# Side-chain substitutions in a minibinder against ZUR

A surface that mixes charged, polar and nonpolar groups poses a chemical problem: a binder must cover it closely while compensating the polar groups that lose their water. Here that surface belongs to the zinc uptake regulation protein ZUR from Bacteroidia, and the binder has 91 residues. Every structure and binding outcome below is computed rather than measured.

Target sequence: MVAKINEITSLLKDKGLNVTEIRRQLVALLWTPGSALTQKEIEEALEQELGSVDRVTLYRNLRLLMEKQVIHQIPMDAQTVKYKLAGAHKKVDHPHFHCSHCDKLLCMPQVKIEENMLPGGFVIQSSHLIIEGVCDLCNIPQKPEEPLKD

Starting binder: SFRAKLRAILEDFLKNLANKKLKKFLRDEFLEAIDEIDDDDDDDIEFLAEFMLSRVKRSLKASAKISKRDAEAFLTFKAAINELMAELRRR

The two are predicted to dock like this:
Amino acid sequence: MVAKINEITSLLKDKGLNVTEIRRQLVALLWTPGSALTQKEIEEALEQELGSVDRVTLYRNLRLLMEKQVIHQIPMDAQTVKYKLAGAHKKVDHPHFHCSHCDKLLCMPQVKIEENMLPGGFVIQSSHLIIEGVCDLCNIPQKPEEPLKD
Amino acid sequence: SFRAKLRAILEDFLKNLANKKLKKFLRDEFLEAIDEIDDDDDDDIEFLAEFMLSRVKRSLKASAKISKRDAEAFLTFKAAINELMAELRRR
């Protein structure tokens, strides 16, 4: 708990950011590996922790944290984006895996899309890949229930 | 007021937009946000205008296909937002 607060404070200072309570809480919400939240989910969680949260202030902080590469904005579909910690990754162009059971969004930088996978003459300018499925922890077979007997 | 202008620009865009999912998203996210800004807070109005433009652009780029109606609505929206921001910066 104190170590988490100190790590978050150090991260913000290392990125040249003033340490404010809203920034600390934003990073704390995203601290757990695989955590990714929509803007609405962040707003609701901050209201529980801090009370009334001005939306423009929230938007300013989200933009600043993205500009400083503390967080990434990950497009899930045309209308839905999620925010997650950038971690060691400076770019957002690696694939992500979304588990439909636990809702975690896992980085998959080992999955690569290369130009030689495309038809000849195609050039990649950018790629965005979200893989939807069930993660290893959620993909645990359940034993059949015992059949009912007289 | 600039807040009223921003609100009118968004409402006009919503009226012209055919994409129902995008319309719902923008209404839910931004109408209240505009109404939370003080009438004389030009810095917050400019910021929100730019933020909305960026989010709309991202949403349209993520769509597999954009209709001609929505593309035209976006160009009108973008022009109106840029004019509003230019007007704010002159003050």

The starting binder has no reliably predicted placement on ZUR. Each mutant is made from, and compared with, the best design so far, called the working design.

## Phe30 to Tyr, Glu50 to Tyr

Predicted affinity following these substitutions turns out lower. They add a hydroxyl in the binder's second helix and replace an acid with a ring in its third. Neither version docks reliably, so contacts cannot explain the loss.

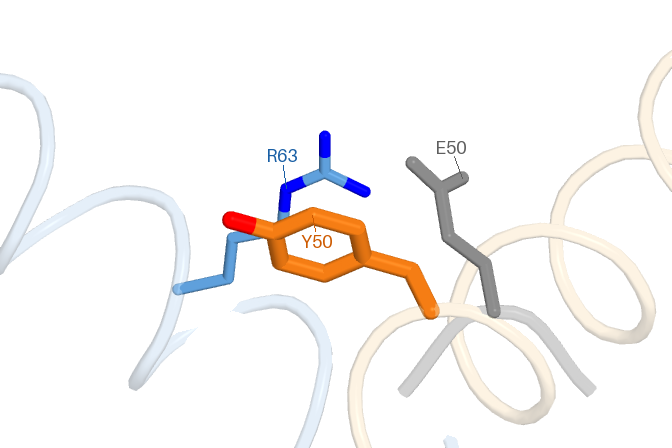
Glu50 to Tyr near target Arg63, with the old side chain gray, the new one orange and target residues blue. The close-ups each come from a single predicted structure, whose polar contacts are dashed; the description keeps to bonds found in a majority of the models.

## Glu36 to Pro, Glu50 to Gln, Ser59 to Thr

With these three substitutions, modelled binding suffers. The binder loses negative charge, and both proline and threonine tend to be unfavorable in helices, but the placement remains too uncertain to assign a cause.

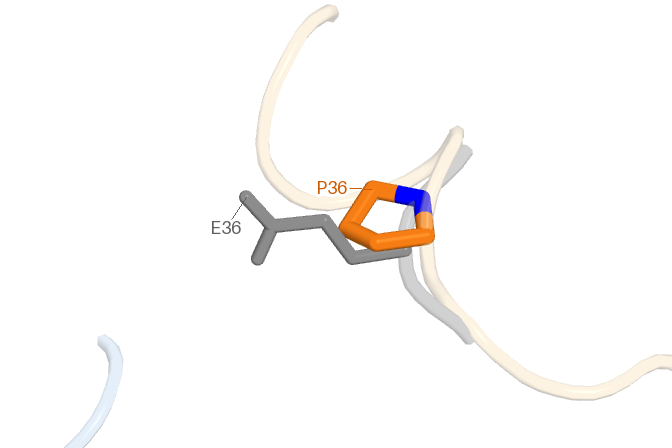
Glu36 to Pro, with the old binder laid onto the new pose and no target residue close enough to draw.

## Leu22 to Lys, Glu29 to Gln, Phe51 to Tyr

This mutant should bind less avidly than the working design. Binder positions 22 and 51 become more polar and position 29 loses its charge, with no dependable interface to interpret.

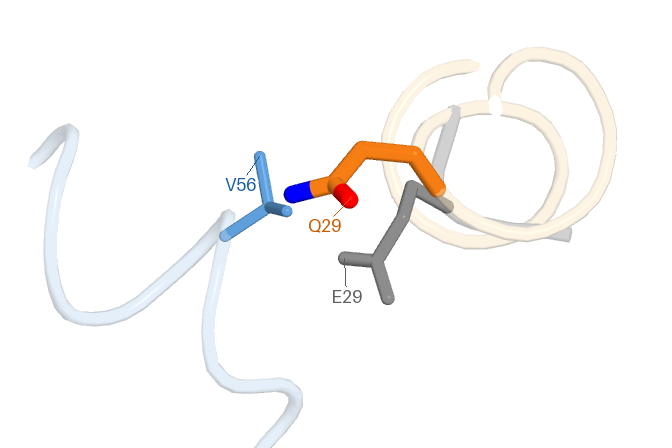
Glu29 to Gln near target Val56, with the old binder laid onto the new pose.

## Glu29 to Phe, Glu32 to Leu

Honestly, this mutant looks like a step backward in the prediction. Exchanging acids for hydrophobic side chains on the binder's second helix leaves the docking unresolved.

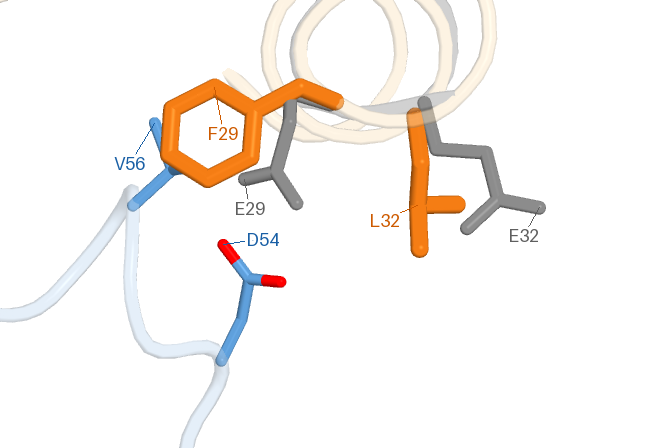
Glu29 to Phe and Glu32 to Leu near target Asp54 and Val56, with the old binder laid onto the new pose.

## Glu29 to Gln, Glu36 to Ala

Neutralizing these acids in the binder's second helix disfavors predicted binding. Again there are no trustworthy contacts to explain why, and the starting sequence remains the working design.

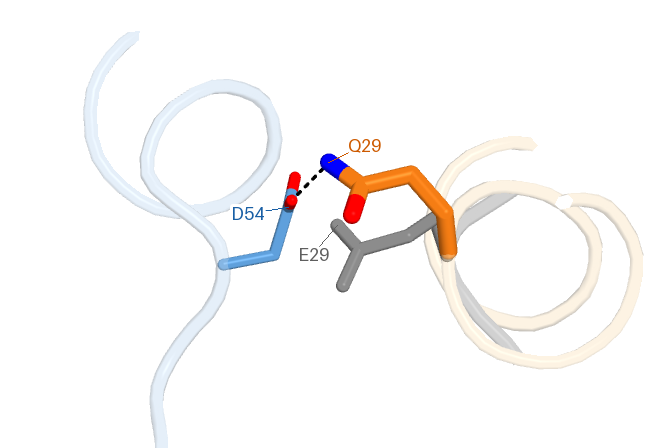
Glu29 to Gln near target Asp54, with the old binder laid onto the new pose.

## Arg58 to Leu

Predicted affinity following this single substitution turns out far higher. The binder now has a well-defined placement, with Leu58 on its third helix resting against Gln73, Pro75 and Val81 in the target's strands. This largely nonpolar patch plausibly suits leucine better than arginine, whose charge is costly to bury. Leu58 enters the working design.

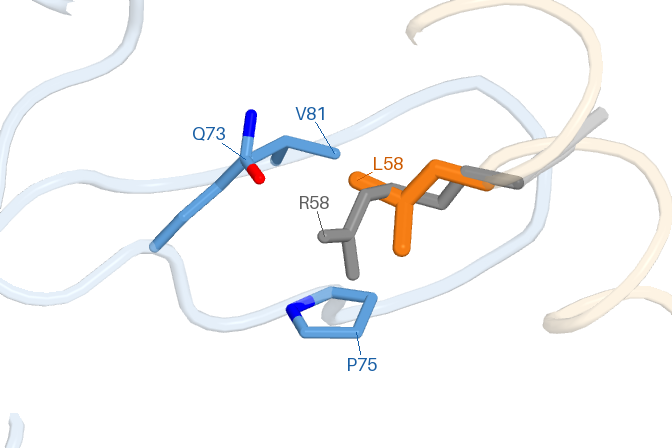
Arg58 to Leu beside target Gln73, Pro75 and Val81.

## Phe25 to Tyr, Glu29 to Gln

Here modelled binding is essentially unaffected. Binder Tyr25 lies against target Gln79, which phenylalanine only grazed. Binder Gln29 keeps a hydrogen bond to target Gln39 and removes the like-charge pairing with target Glu43, but loses close packing with target Gln39 and Tyr59. Gains and losses may cancel, and neither substitution is kept.

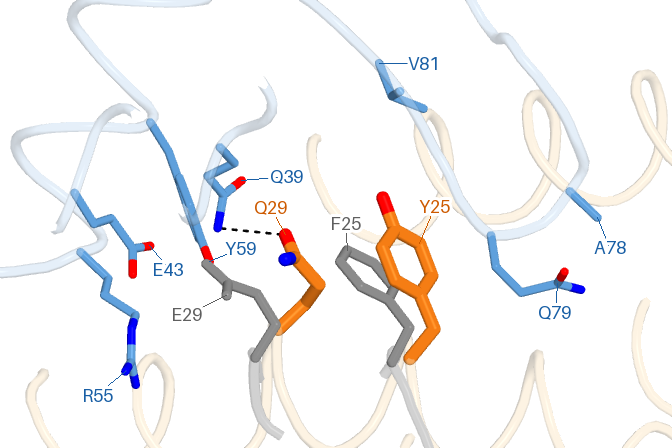
Phe25 to Tyr and Glu29 to Gln among target Gln39, Glu43, Arg55, Tyr59 and Gln79.

## Asp28 to Glu, Glu32 to Leu

This mutant should bind about as avidly as the working design, which stays unchanged. Binder position 28 loses its backbone hydrogen bond with target Arg55. Binder Leu32 still touches that arginine but cannot form the salt bridge that glutamate made. These polar links appear dispensable, perhaps because water competes for them.

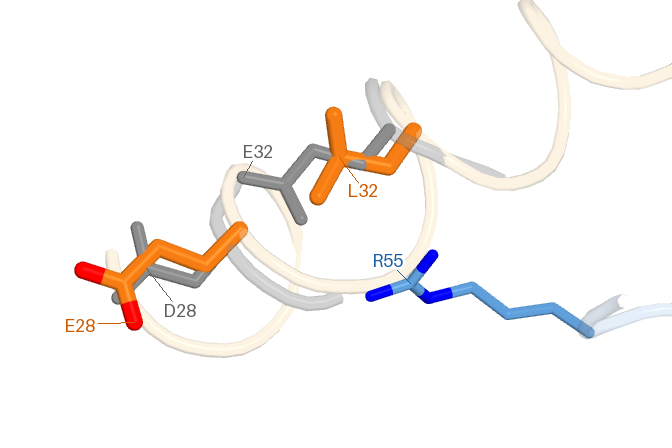
Asp28 to Glu and Glu32 to Leu beside target Arg55.

## Ala33 to Glu, Leu58 to Val, Ala62 to Ser

This mutant looks like a large step backward in the prediction. Binder Ala33 had touched target Arg55, Leu58 the strand patch, and Ala62 target Asp77; now the placement itself is uncertain. Valine's shorter reach at 58 is a plausible cause, though the other substitutions may contribute.

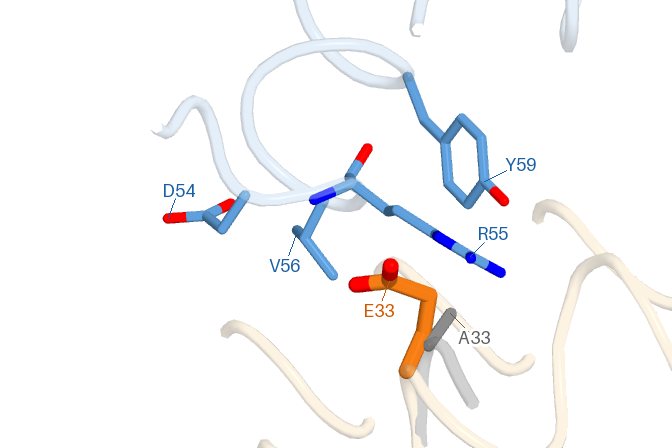
Ala33 to Glu near target Asp54, Arg55, Val56 and Tyr59, with the mutant laid onto the earlier pose.

## Arg55 to Gln

This substitution in the binder's third helix disfavors predicted binding. The binder's arginine lay against target Val81, whereas glutamine only brushes target Gln39, Gln73 and Tyr83. Binder Glu29 also loses packing against target Gln39 and Tyr59. Arginine's long, flexible side chain probably helps it reach the strand surface.

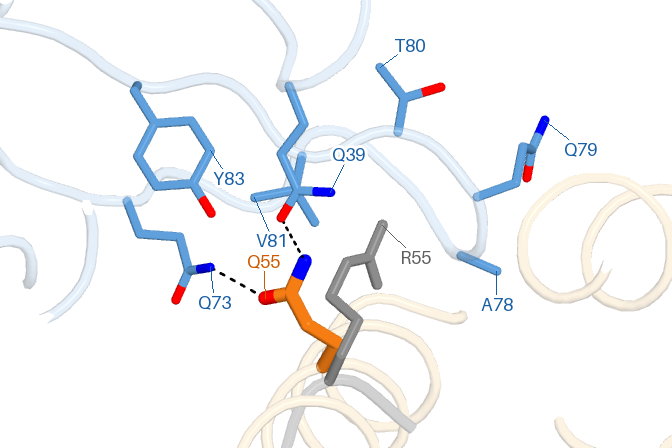
Binder Arg55 to Gln near target Gln39, Gln73, Val81 and Tyr83.

## Glu29 to Pro, Phe47 to Leu

Predicted affinity following this pair turns out far lower, and the defined placement disappears. Binder Glu29 had hydrogen-bonded to target Gln39 and Tyr59, while binder Phe47 covered Val56, Tyr59, Arg60 and Arg63 on a target helix. Proline may distort the binder's second helix and leucine may cover too little; their effects cannot be separated.

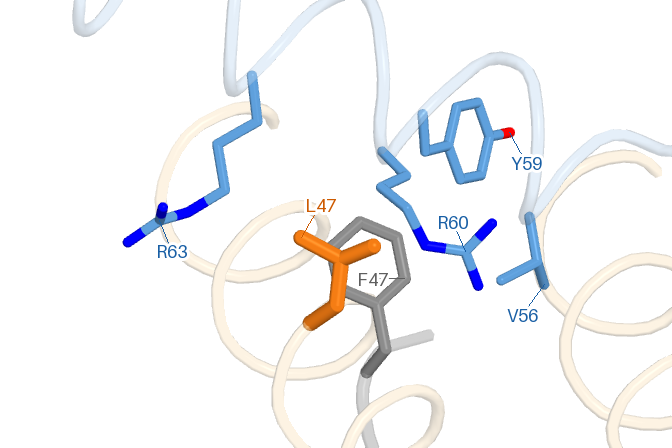
Phe47 to Leu against target Val56, Tyr59, Arg60 and Arg63.

## Phe25 to Tyr, Ser54 to Glu, Ala62 to Leu

With these substitutions, modelled binding improves. Binder Leu62 extends alanine's contact with target Asp77 to Pro75, Ala78 and His128. Binder Tyr25 again meets target Gln79, while position 54 makes no lasting contact before or after. Added nonpolar coverage at 62 is the likeliest explanation, although it is not isolated. All three enter the working design.

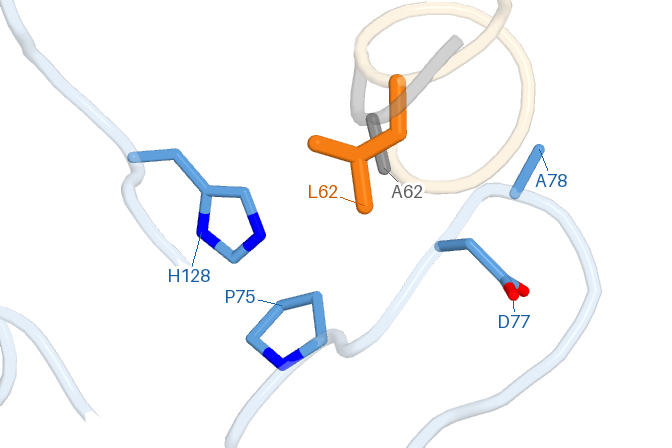
Ala62 to Leu beside target Pro75, Asp77, Ala78 and His128.

## Lys21 to Asp, Ala33 to Pro

This mutant should bind about as avidly as the working design and is not kept. Binder position 21 touches target Gln79 with either charge. Binder Pro33 adds target Tyr59 to alanine's contact with target Arg55. That arginine gains a salt bridge from binder Glu36 but loses backbone hydrogen bonds with binder Asp28 and Glu29, perhaps an even exchange.

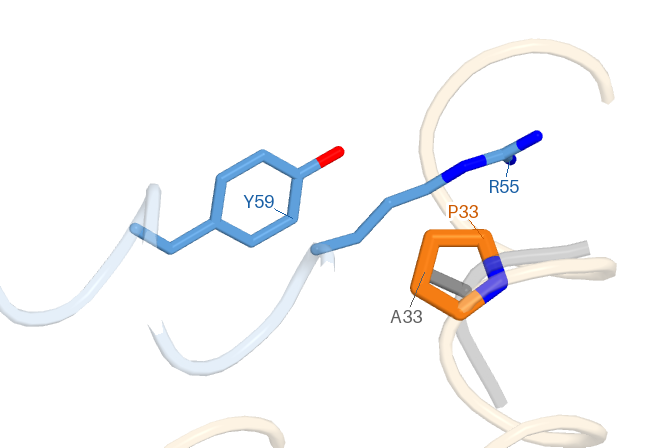
Ala33 to Pro beside target Arg55 and Tyr59.

## Ala33 to Phe, Leu48 to Ile, Leu58 to Ala

The prediction makes this mutant look like a major step backward. Binder Phe33 spreads from target Arg55 onto Val56 and Tyr59, and binder Ile48 keeps leucine's contacts with the latter two. However, binder Ala58 loses touch with target Pro75, and backbone hydrogen bonds at binder positions 28 and 29 vanish. Uncovering the strand patch may be responsible, as may crowding by Phe33.

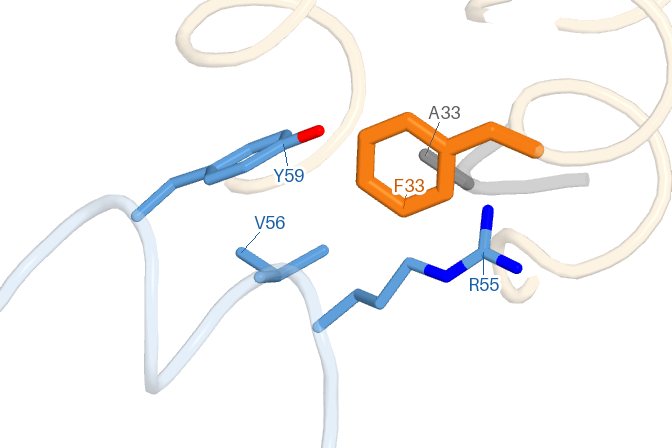
Ala33 to Phe against target Arg55, Val56 and Tyr59.

## Glu29 to Met, Leu62 to Phe

Together these substitutions favor predicted binding. Binder Met29 trades glutamate's side-chain hydrogen bonds to target Gln39 and Tyr59 for packing against them. Binder Phe62 keeps target Pro75, Asp77 and His128 but releases Ala78. Binder Leu58 regains contact with target Val81, and binder Glu36 forms a salt bridge with target Arg55. A closer nonpolar fit may explain the gain, though neither substitution can be credited alone. Both join the working design.

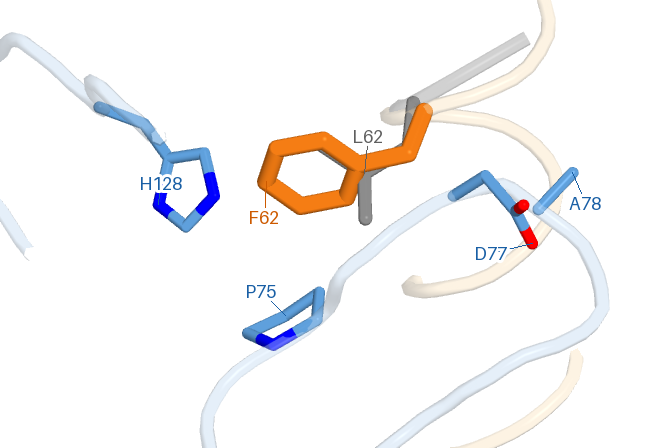
Leu62 to Phe near target Pro75, Asp77, Ala78 and His128.

## Leu48 to Val, Phe62 to Lys

Predicted affinity following this pair turns out far lower, with no dependable docking. Binder Leu48 had covered target Val56 and Tyr59, which valine may be too short to reach. Binder Lys62 could in principle pair with target Asp77, but it sacrifices the ring that lay against target Pro75 and His128. Either change could matter.

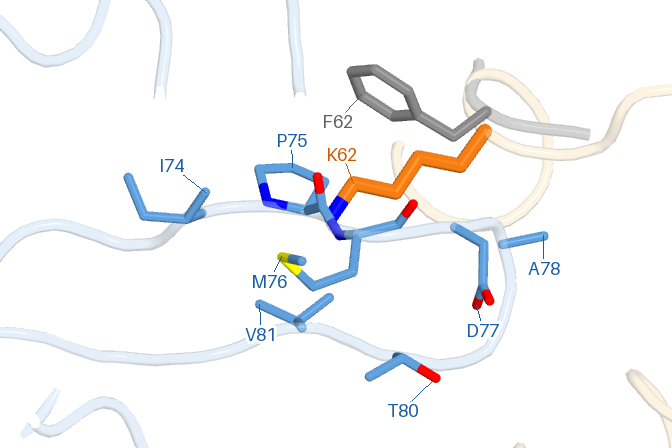
Phe62 to Lys near target Pro75, Asp77 and Ala78, with the mutant laid onto the earlier pose.

## Asp44 to Glu, Phe47 to Trp

Modelled binding is essentially unaffected by these enlargements, so neither is kept. Binder Glu44 preserves the contact with target Val56 and the salt bridge to target Arg60, and binder Trp47 covers the same helical residues as phenylalanine. Binder Leu48 and Leu58 lose some packing, so the extra bulk seems to fit without net benefit.

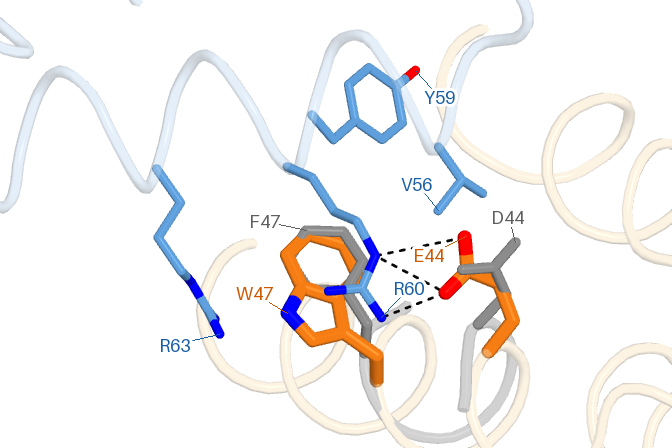
Asp44 to Glu and Phe47 to Trp beside target Val56, Tyr59, Arg60 and Arg63.

## Glu50 to Tyr, Phe51 to Gln, Arg55 to Phe

This mutant should bind far less avidly than the working design. Binder Tyr50 touches target Arg63 but forfeits the salt bridge, and binder Gln51 abandons phenylalanine's contact with target Tyr59. Binder Phe55 only skims target Val81 and loses arginine's hydrogen bond to target Tyr83. Any of these losses could contribute.

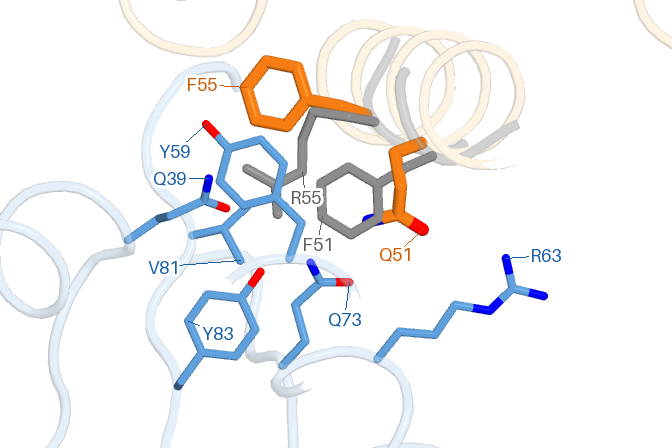
Binder Phe51 to Gln and Arg55 to Phe near target Tyr59, Arg63, Val81 and Tyr83.

## The resulting design

The best design carries Phe25 to Tyr, Glu29 to Met, Ser54 to Glu, Arg58 to Leu and Ala62 to Phe. It is predicted to bind far better than the start, through a confidently modelled interface.

Final binder: SFRAKLRAILEDFLKNLANKKLKKYLRDMFLEAIDEIDDDDDDDIEFLAEFMLERVKLSLKFSAKISKRDAEAFLTFKAAINELMAELRRR

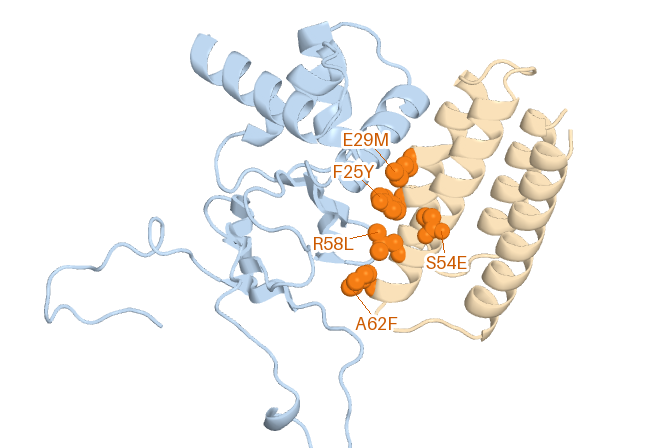
The final complex, with the target pale blue, the binder pale orange and side chains that differ from the start as orange spheres.

## What ZUR wants from a binder

The predictions favor nonpolar coverage of the target's strands and adjoining loops. The clearest evidence is for binder Leu58 against target Gln73, Pro75 and Val81. Beside it, they favor a large hydrophobic residue at binder position 62, against target Pro75 and His128, and arginine at binder position 55, reaching target Val81 and Tyr83.

Around target Val56 and Tyr59, the favored design offers Met29, an aromatic ring at 47, Leu48 and Phe51. Its acids meet the target's arginines: Glu32 and Glu36 pair with Arg55, Asp44 with Arg60, and Glu50 with Arg63, although the Glu32 bridge appears expendable.

The predictions argue against arginine at binder position 58 and glutamine at 55. With less certainty, because these changes came in combination, they also discourage shortening 47, 48 or 58, and placing proline at 29, glutamate or phenylalanine at 33, glutamine at 51, phenylalanine at 55, or a polar side chain at 62.